The target is a bacterial RNA-binding protein.

Target sequence: MEIKIKDEYIKLDQLLKFANLVASGGEAKEVIKQGMVLVNGEIETRRGKKIRPSDIVSFADEEIMVK

Starting binder sequence: SNIDIREVVEEVVEQMDLTEEQRNYIRSRSLSEIESDLPPNPTLEDIEDAIADFFEDVFIEMSGPESLQDMLPRIHRFERRLRRILRRILRRLQ

The predicted pose of the binder on its target:
């Protein structure tokens, strides 16, 4: 899926919630901490990681292209 | 680490221009969320990031039903001000 953001970045946990891939911010934080989320092909465990246009986020067999 | 997370949070609450409702909400939350975001032997940058993320969550939670996308510019202005204050506090307490 593709998501356009309205500023320079969105935090990783916010992105997952906005994309409806998790039910809550708490779930977002947990799945990130558990190493279930990839940013540009690498495991990211920091929920506050800044995601910028052109980044690709992968979780739960979904791929988010941020633009 | 000699840095007391509770002390830092209280100083941020005092220096940020927050309403009484916002202060009460922050003070009612468990700070264990901040500690869970820290790696072993955290750096000052790690502590700054964990606390900033905590306050940003509070800001978003208290902003009501507005779309996150529409809030992003305000969230980022809040974060920039917060990080300036937070860095000043952390430098003094280290």
């Amino acid at each position: 899926m593709e998501i356009k953001i309205k500023d320079e970045y969105i935090k990783l946990d916010q992105l997952l919630k906005f994309a409806n891939l998790v039910a809550s911010g708490g779930e977002a934080k947990e799945v990130i901490k558990q190493g279930m989320v990839l940013v540009n092909g690498e495991i990211e465990t920091r929920r506050g990681k800044k995601i910028r246009p052109s980044d690709i986020v992968s979780f739960a067999d979904e791929e988010i292209m941020v633009k | 680490s000699n840095i007391d997370i509770r002390e830092v949070v209280e100083e941020v609450v005092e220096q940020m221009d927050l309403t009484e409702e916002q202060r009460n909400y922050i003070r009612s939350r468990s700070l264990s969320e901040i500690e869970s975001d820290l790696p072993p032997n955290p750096t000052l940058e790690d502590i700054e990031d964990a606390i900033a993320d905590f306050f940003e969550d509070v800001f978003i939670e208290m902003s009501g039903p507005e779309s996150l996308q529409d809030m992003l510019p305000r969230i980022h202005r809040f974060e920039r001000r917060l990080r300036r204050i937070l860095r000043r506090i952390l430098r003094r307490l280290q």

All structures and binding effects described here come from computation, not from measurement.

## Phe59→Tyr/Ile85→Val

The mutant Phe59→Tyr/Ile85→Val scores above the starting design and becomes the baseline. It adds a hydroxyl to an aromatic ring in binder helix 4 and shortens a hydrophobic side chain in helix 5. Neither position keeps a consistent contact with the target before or after, so the contacts do not explain the gain, and neither change can be credited alone.

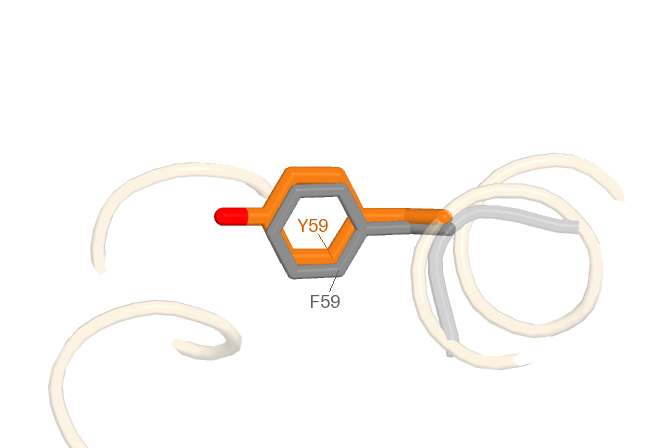
Close-up of Phe59→Tyr, with the old side chain in gray and the new one in orange; target residues, blue in the close-ups, are too distant to appear here. Throughout, dashed lines are the polar contacts of just the one model drawn; the text follows the consensus of the predictions, so the two can differ.

## Asp53→Leu

Asp53→Leu, in binder helix 4, is predicted to strengthen binding and is carried forward. The aspartate forms a salt bridge with target Lys11, whereas the leucine rests against target Arg47 and Gly48. Binder Ile60 also gains contact with target Gln14, and binder Leu68 with target Phe18. Covering the glycine and the aliphatic part of the arginine with a nonpolar group may be worth more than the lost charge pair.

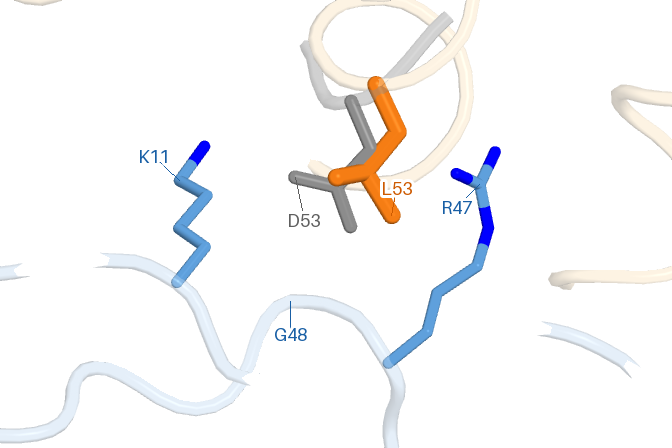
Asp53→Leu is shown with target Lys11, Arg47 and Gly48.

## Leu68→Tyr/His76→Arg

With Leu68→Tyr/His76→Arg, both in binder helix 5, predicted binding is much weaker, and the baseline stands. Tyr68 lies against target Phe18, as the leucine does. Arg76 stays beside target Asp7 and Tyr9 but lacks the histidine's hydrogen bonds to Asp7 and the Tyr9 backbone. Target Lys29 also trades its salt bridge with binder Asp57 for a hydrogen bond with binder Ser36. The missing histidine bonds are a plausible cause, although this mutant cannot separate the two changes.

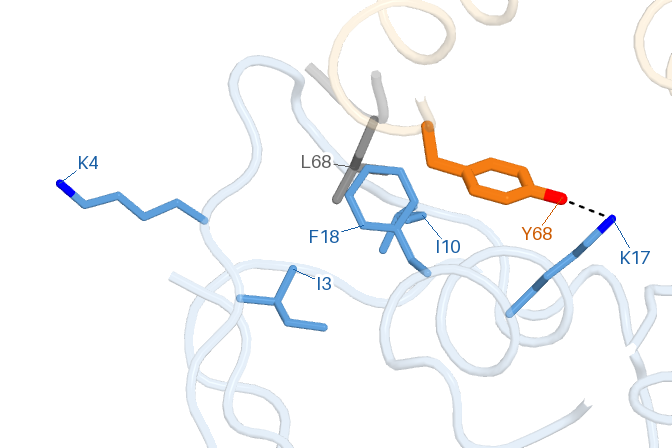
Leu68→Tyr is shown with target Ile3, Lys4, Ile10, Lys17 and Phe18.

## Gln69→Met

Gln69→Met, in binder helix 5, is expected to help and joins the baseline. The glutamine touches target Lys6 and hydrogen-bonds to it. Methionine gives up that bond but lies across target Ile5, Lys6 and Phe18. A flexible, nonpolar side chain probably suits this largely hydrophobic patch, and the gain comes even though binder Ile60 loses its packing with target Gln14, as does binder Leu68 with target Phe18.

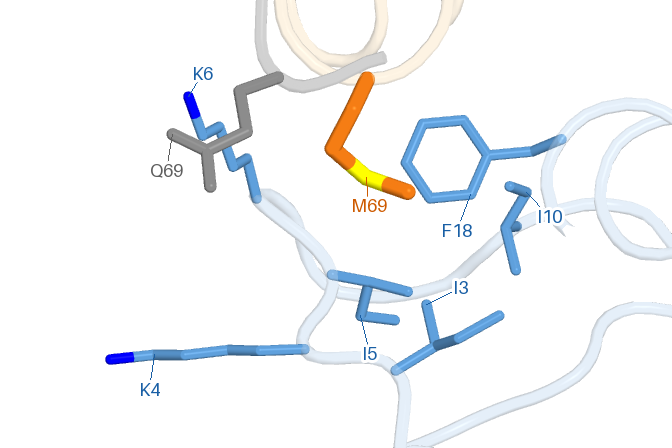
Gln69→Met is shown with target Ile5, Lys6, Phe18 and their neighbors.

## Ser36→Glu

Ser36→Glu, in binder helix 3, scores about level with the baseline and is not kept. A backbone hydrogen bond from the serine to target Lys33 gives way to a salt bridge between the glutamate and target Lys29. The two polar interactions may be of similar value, or both may matter little.

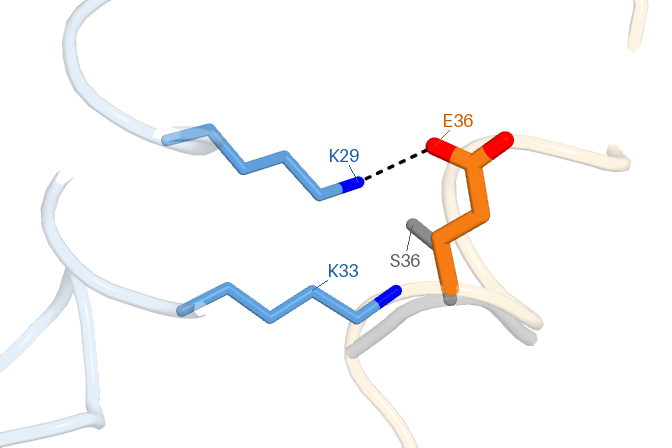
Ser36→Glu is shown with target Lys29 and Lys33.

## Leu72→Tyr

Leu72→Tyr, in binder helix 5, is predicted to weaken binding greatly and is dropped. The leucine sits against target Asp7 and Ile10. Tyrosine keeps the Ile10 contact, reaches target Gln14, and hydrogen-bonds to both Gln14 and the target backbone at Lys11. Elsewhere, binder Met69 loses contact with target Lys6, and binder Arg29 approaches the similarly charged target Lys29. The bulky ring may shift the fit at a cost that its hydrogen bonds cannot repay.

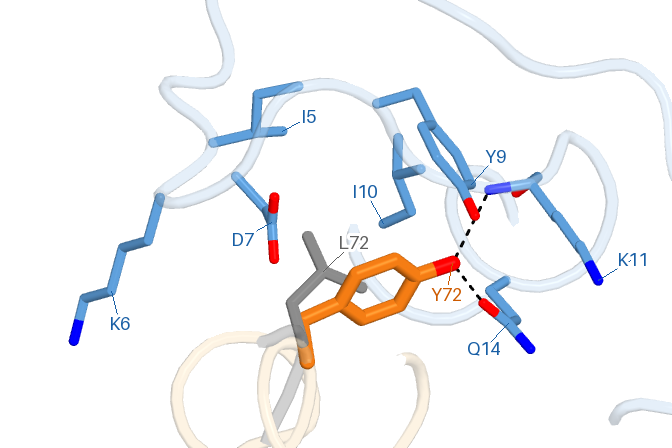
Leu72→Tyr is shown among target residues including Asp7, Ile10, Lys11 and Gln14.

## Ile75→Arg

The helix 5 mutant Ile75→Arg scores far below the baseline and is set aside. The isoleucine only grazes target Gln14, yet with arginine the binder cannot be placed reliably on the target, so there are no new contacts to interpret. A long, charged side chain may be hard to accommodate at this edge of the interface.

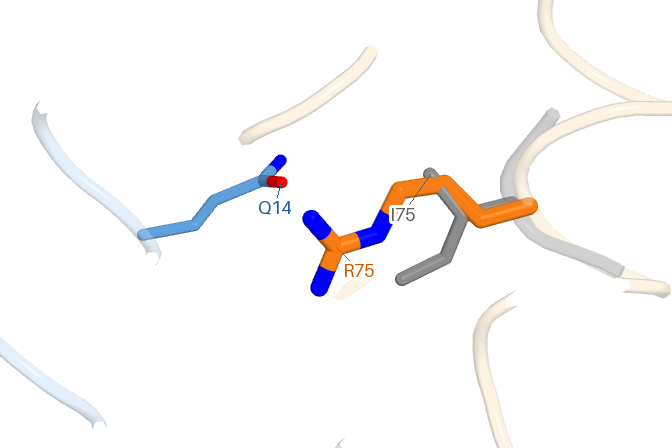
Ile75→Arg is overlaid on the baseline pose, beside target Gln14.

## His76→Met/Glu79→His

His76→Met/Glu79→His, in binder helix 5, is expected to hurt severely, and neither change is retained. In the baseline, His76 lies against target Asp7 and Tyr9, hydrogen-bonding to the former and to the backbone of the latter. Binder Glu79 hydrogen-bonds to target Tyr9 and forms a salt bridge with target Lys11. The mutant yields no trustworthy bound arrangement. Methionine cannot reproduce the histidine's hydrogen bonds, and histidine lacks the glutamate's negative charge, so either change or both could be responsible.

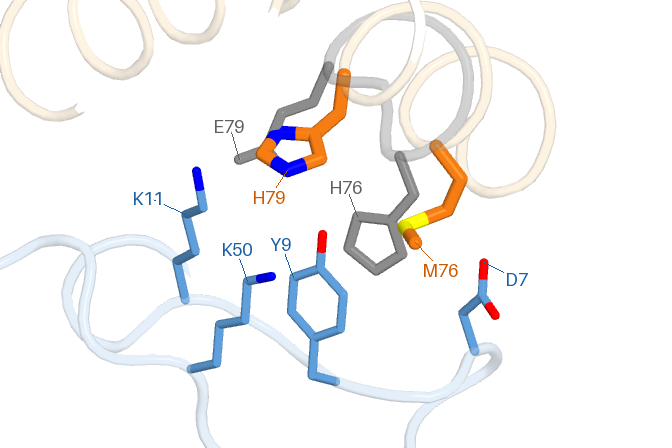
His76→Met/Glu79→His is overlaid on the baseline pose, with target Asp7, Tyr9, Lys11 and Lys50.

## Leu53→Asp

Predicted binding is weaker with the reversion Leu53→Asp, so leucine stays in helix 4. The aspartate recovers its salt bridge with target Lys11 and gives up the packing against target Arg47 and Gly48. This mirrors the forward change, now with Met69 in the binder, and supports the inference that nonpolar contact is the more useful option here.

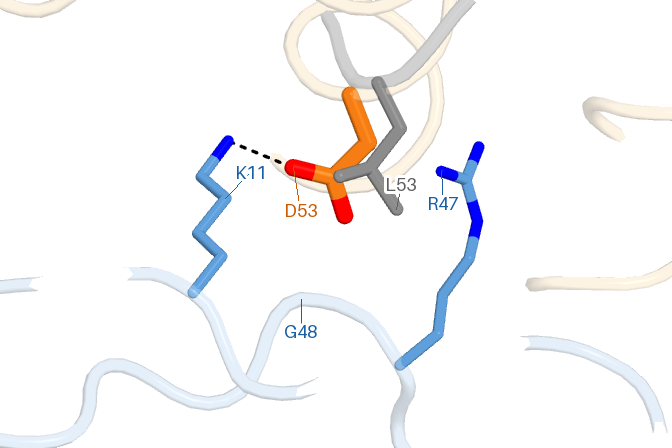
Leu53→Asp is shown with target Lys11, Arg47 and Gly48.

## Leu72→Arg

Leu72→Arg scores far below the baseline, which remains in place. Like leucine, the arginine touches target Ile10, and it adds a salt bridge with target Asp7 and hydrogen bonds to target Gln14 and the Tyr9 backbone. Its neighbors in helix 5 fare less well: Met69 leaves target Ile5, Asp70 loses its salt bridge with target Lys6, and His76 loses its hydrogen bond to target Asp7. The new polar contacts appear to come at the expense of more valuable ones.

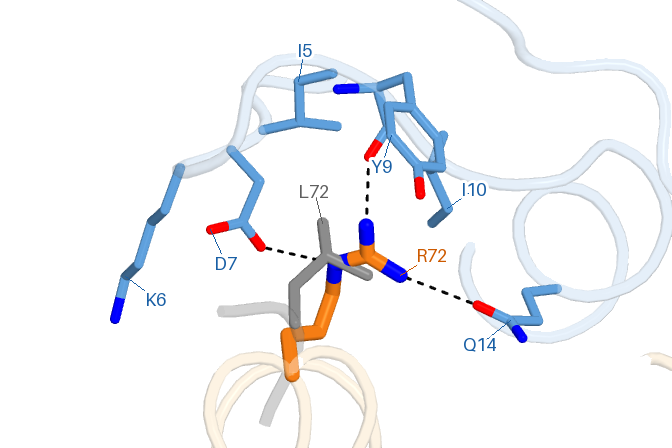
Leu72→Arg is shown with target Ile5, Lys6, Asp7, Tyr9, Ile10 and Gln14.

## Ile60→Ser

Ile60→Ser, in binder helix 4, is predicted to weaken binding and is not adopted. The isoleucine makes only glancing contact with target Gln14, and the serine has no lasting contact with the target. So small a difference hardly explains the result, though the larger hydrophobic side chain may also help hold the binder's helices in position.

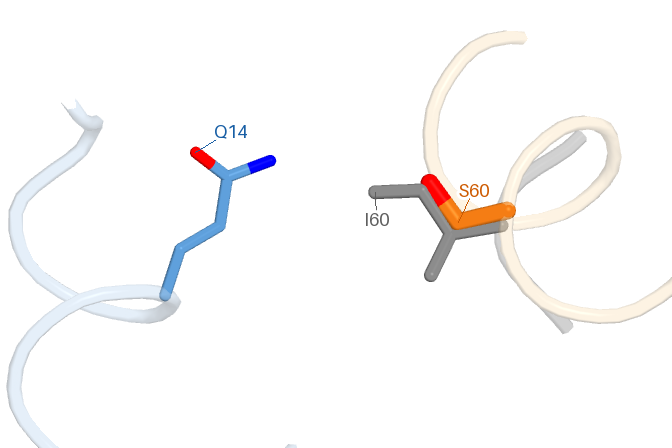
Ile60→Ser is shown with target Gln14.

## Ser36→Asp

Ser36→Asp leaves predicted binding essentially unchanged, and serine is retained. The backbone hydrogen bond to target Lys33 disappears, and the aspartate merely brushes that lysine. Together with the glutamate mutant, this suggests that a negative charge at this helix 3 position offers no net benefit, despite the target lysines nearby.

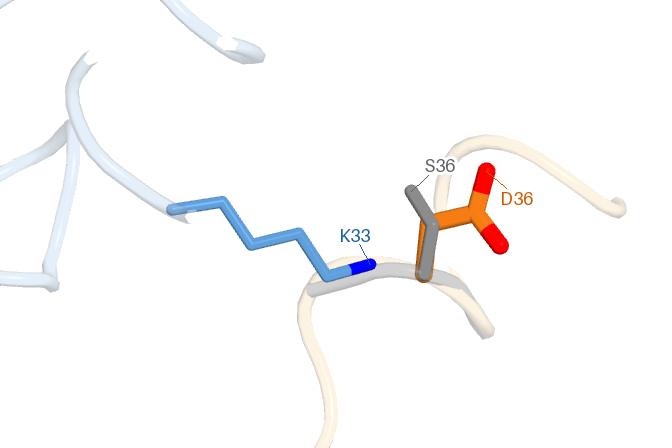
Ser36→Asp is shown with target Lys33.

## Leu72→Asp

Leu72→Asp is expected to hurt greatly and is discarded. The modelled complex is too uncertain for contacts to be assigned. In the baseline geometry, the change would remove hydrophobic contact with target Ile10 and put a negative charge near target Asp7, either of which could contribute to the loss.

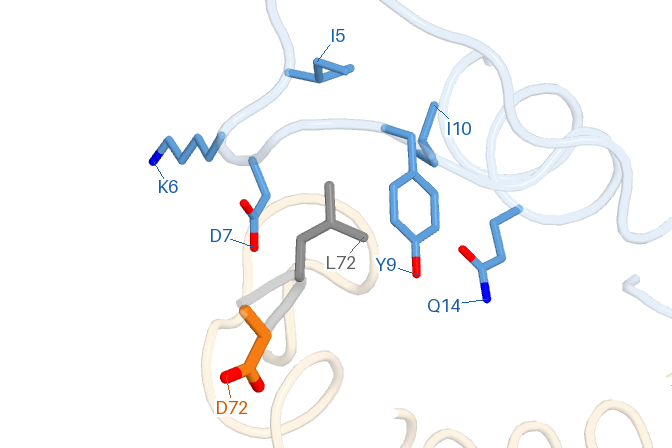
Leu72→Asp is overlaid on the baseline pose, among target residues including Asp7 and Ile10.

## Asp37→Asn/Phe54→Ile

For Asp37→Asn/Phe54→Ile, in binder helices 3 and 4, predicted binding is far weaker, so the baseline holds. Asp37 lies against target Arg47 and forms a salt bridge with it, while the neutral asparagine keeps no regular target contact. Binder position 54 only skims Arg47 with either side chain. Binder Ser36 also loses its backbone hydrogen bond to target Lys33, and binder Leu53 its contact with target Gly48. The broken salt bridge is a likely contributor, but replacing the phenylalanine could also disturb the binder's own packing.

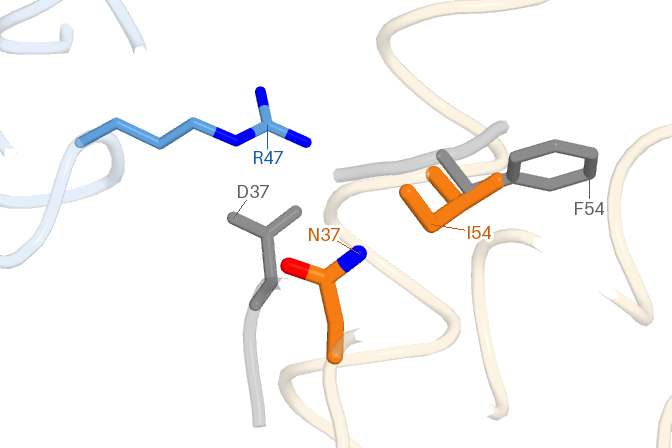
Asp37→Asn/Phe54→Ile is shown with target Arg47.

## Leu72→Phe

Leu72→Phe is predicted to weaken binding sharply, and leucine again stays. The ring keeps contact with target Ile10 and meets target Phe18 in place of Asp7. Binder Ser36 gains a hydrogen bond to target Lys33, but helix 5 loses the packing of Leu68 with target Gln14, the salt bridge from Asp70 to target Lys6, and the hydrogen bond from His76 to the target Tyr9 backbone. Since aromatic and charged replacements all score poorly, the site seems to need leucine's size and shape as well as its nonpolar character.

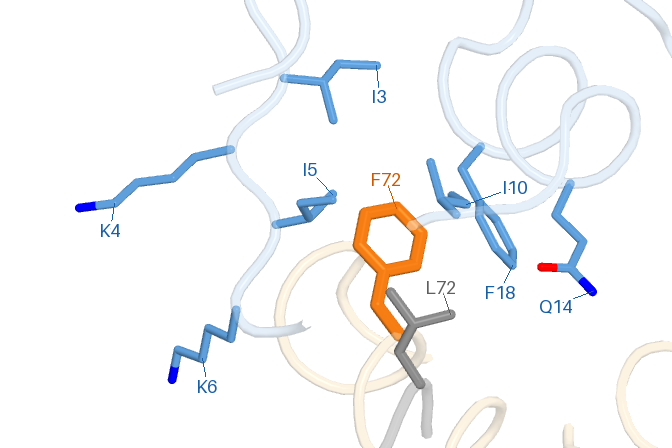
Leu72→Phe is shown among target residues including Lys6, Ile10, Gln14 and Phe18.

## His76→Arg

On its own, His76→Arg scores far below the baseline and is not kept. The arginine spreads over target Asp7, Glu8 and Tyr9 and forms salt bridges with both acids, but the histidine's hydrogen bonds to Asp7 and the Tyr9 backbone are gone. Complementary charge apparently cannot replace the compact ring and its directional bonds. This change could therefore account for the earlier Leu68→Tyr/His76→Arg result, although the effect of Tyr68 remains unknown.

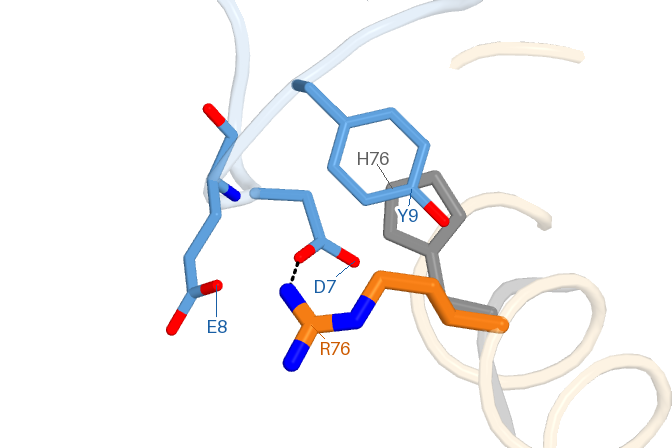
His76→Arg is shown with target Asp7, Glu8 and Tyr9.

## Glu56→Arg

The charge reversal Glu56→Arg, in binder helix 4, is expected neither to help nor to hurt appreciably, and glutamate remains. The glutamate lies along target Lys11 and pairs with its charge. Arginine instead forms a salt bridge with target Asp13 and touches target Gln14, while coming close to the positive target Arg47. Binder Glu79 also loses its hydrogen bond to target Tyr9. With both charges within reach on the target, gains and losses may roughly cancel.

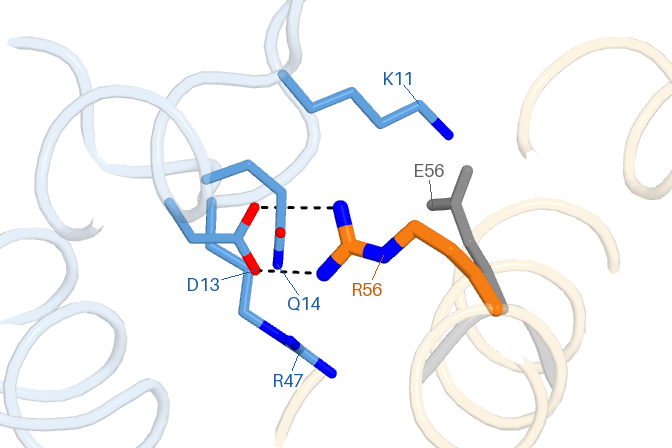
Glu56→Arg is shown with target Lys11, Asp13, Gln14 and Arg47.

## Ile75→Leu

Ile75→Leu, in binder helix 5, scores about the same as the baseline and is not carried forward. Both side chains make only marginal contact with target Gln14, and binder Ile60 settles against that residue with no clear benefit. Set beside the arginine mutant, this suggests that the position tolerates a hydrophobic residue of similar size much better than a long, charged one.

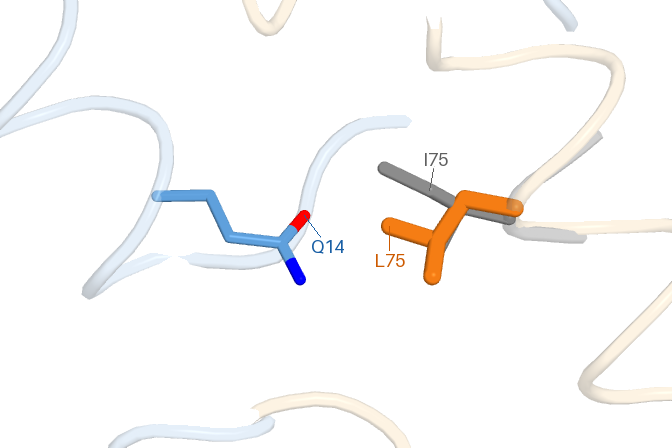
Ile75→Leu is shown with target Gln14.

## Final design

The best design carries Asp53→Leu/Phe59→Tyr/Gln69→Met/Ile85→Val. Its predicted binding is much stronger than that of the starting design, and its interface is modelled with confidence.

Final binder sequence: SNIDIREVVEEVVEQMDLTEEQRNYIRSRSLSEIESDLPPNPTLEDIEDAIALFFEDVYIEMSGPESLMDMLPRIHRFERRLRRVLRRILRRLQ

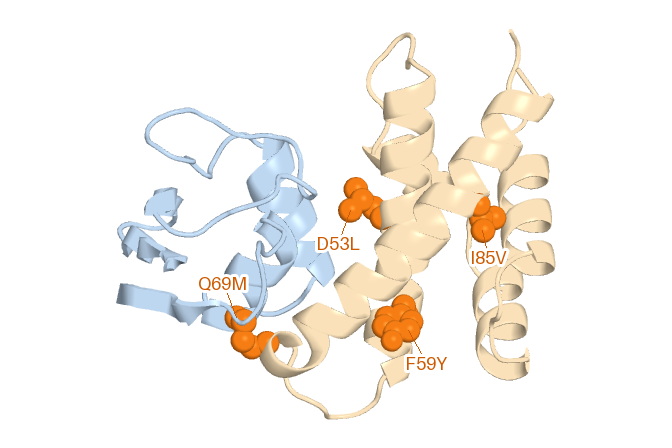
The whole final complex is shown with the target in pale blue, the binder in pale orange and the side chains that differ from the start as orange spheres.

## What the predictions favor

The predictions favor a binder whose helix 5 fits closely along the target from Ile5 to Lys11. They prefer flexible, nonpolar methionine over glutamine at binder position 69, against target Ile5, Lys6 and Phe18. They also favor leucine at 72, against target Ile10, and histidine at 76, hydrogen-bonded to target Asp7 and the Tyr9 backbone. Binder Asp70 and Glu79 pair with target Lys6 and Lys11, respectively, although neither is tested alone.

Around target Arg47 and Gly48, leucine is favored over aspartate at binder position 53. Binder Asp37 and Asp57 form salt bridges with that arginine and seem worth keeping, though their individual contributions are not isolated. Binder Tyr59 and Val85 are supported only as a pair, while positions 36 and 56 tolerate the replacements tried without gaining from them.

The binder changes to avoid are aromatic or charged residues at 72, arginine at 75 or 76, and serine in place of isoleucine at 60. Against this target, the predictions reward well-fitted nonpolar contact and preservation of the histidine's hydrogen bonds more than added salt bridges.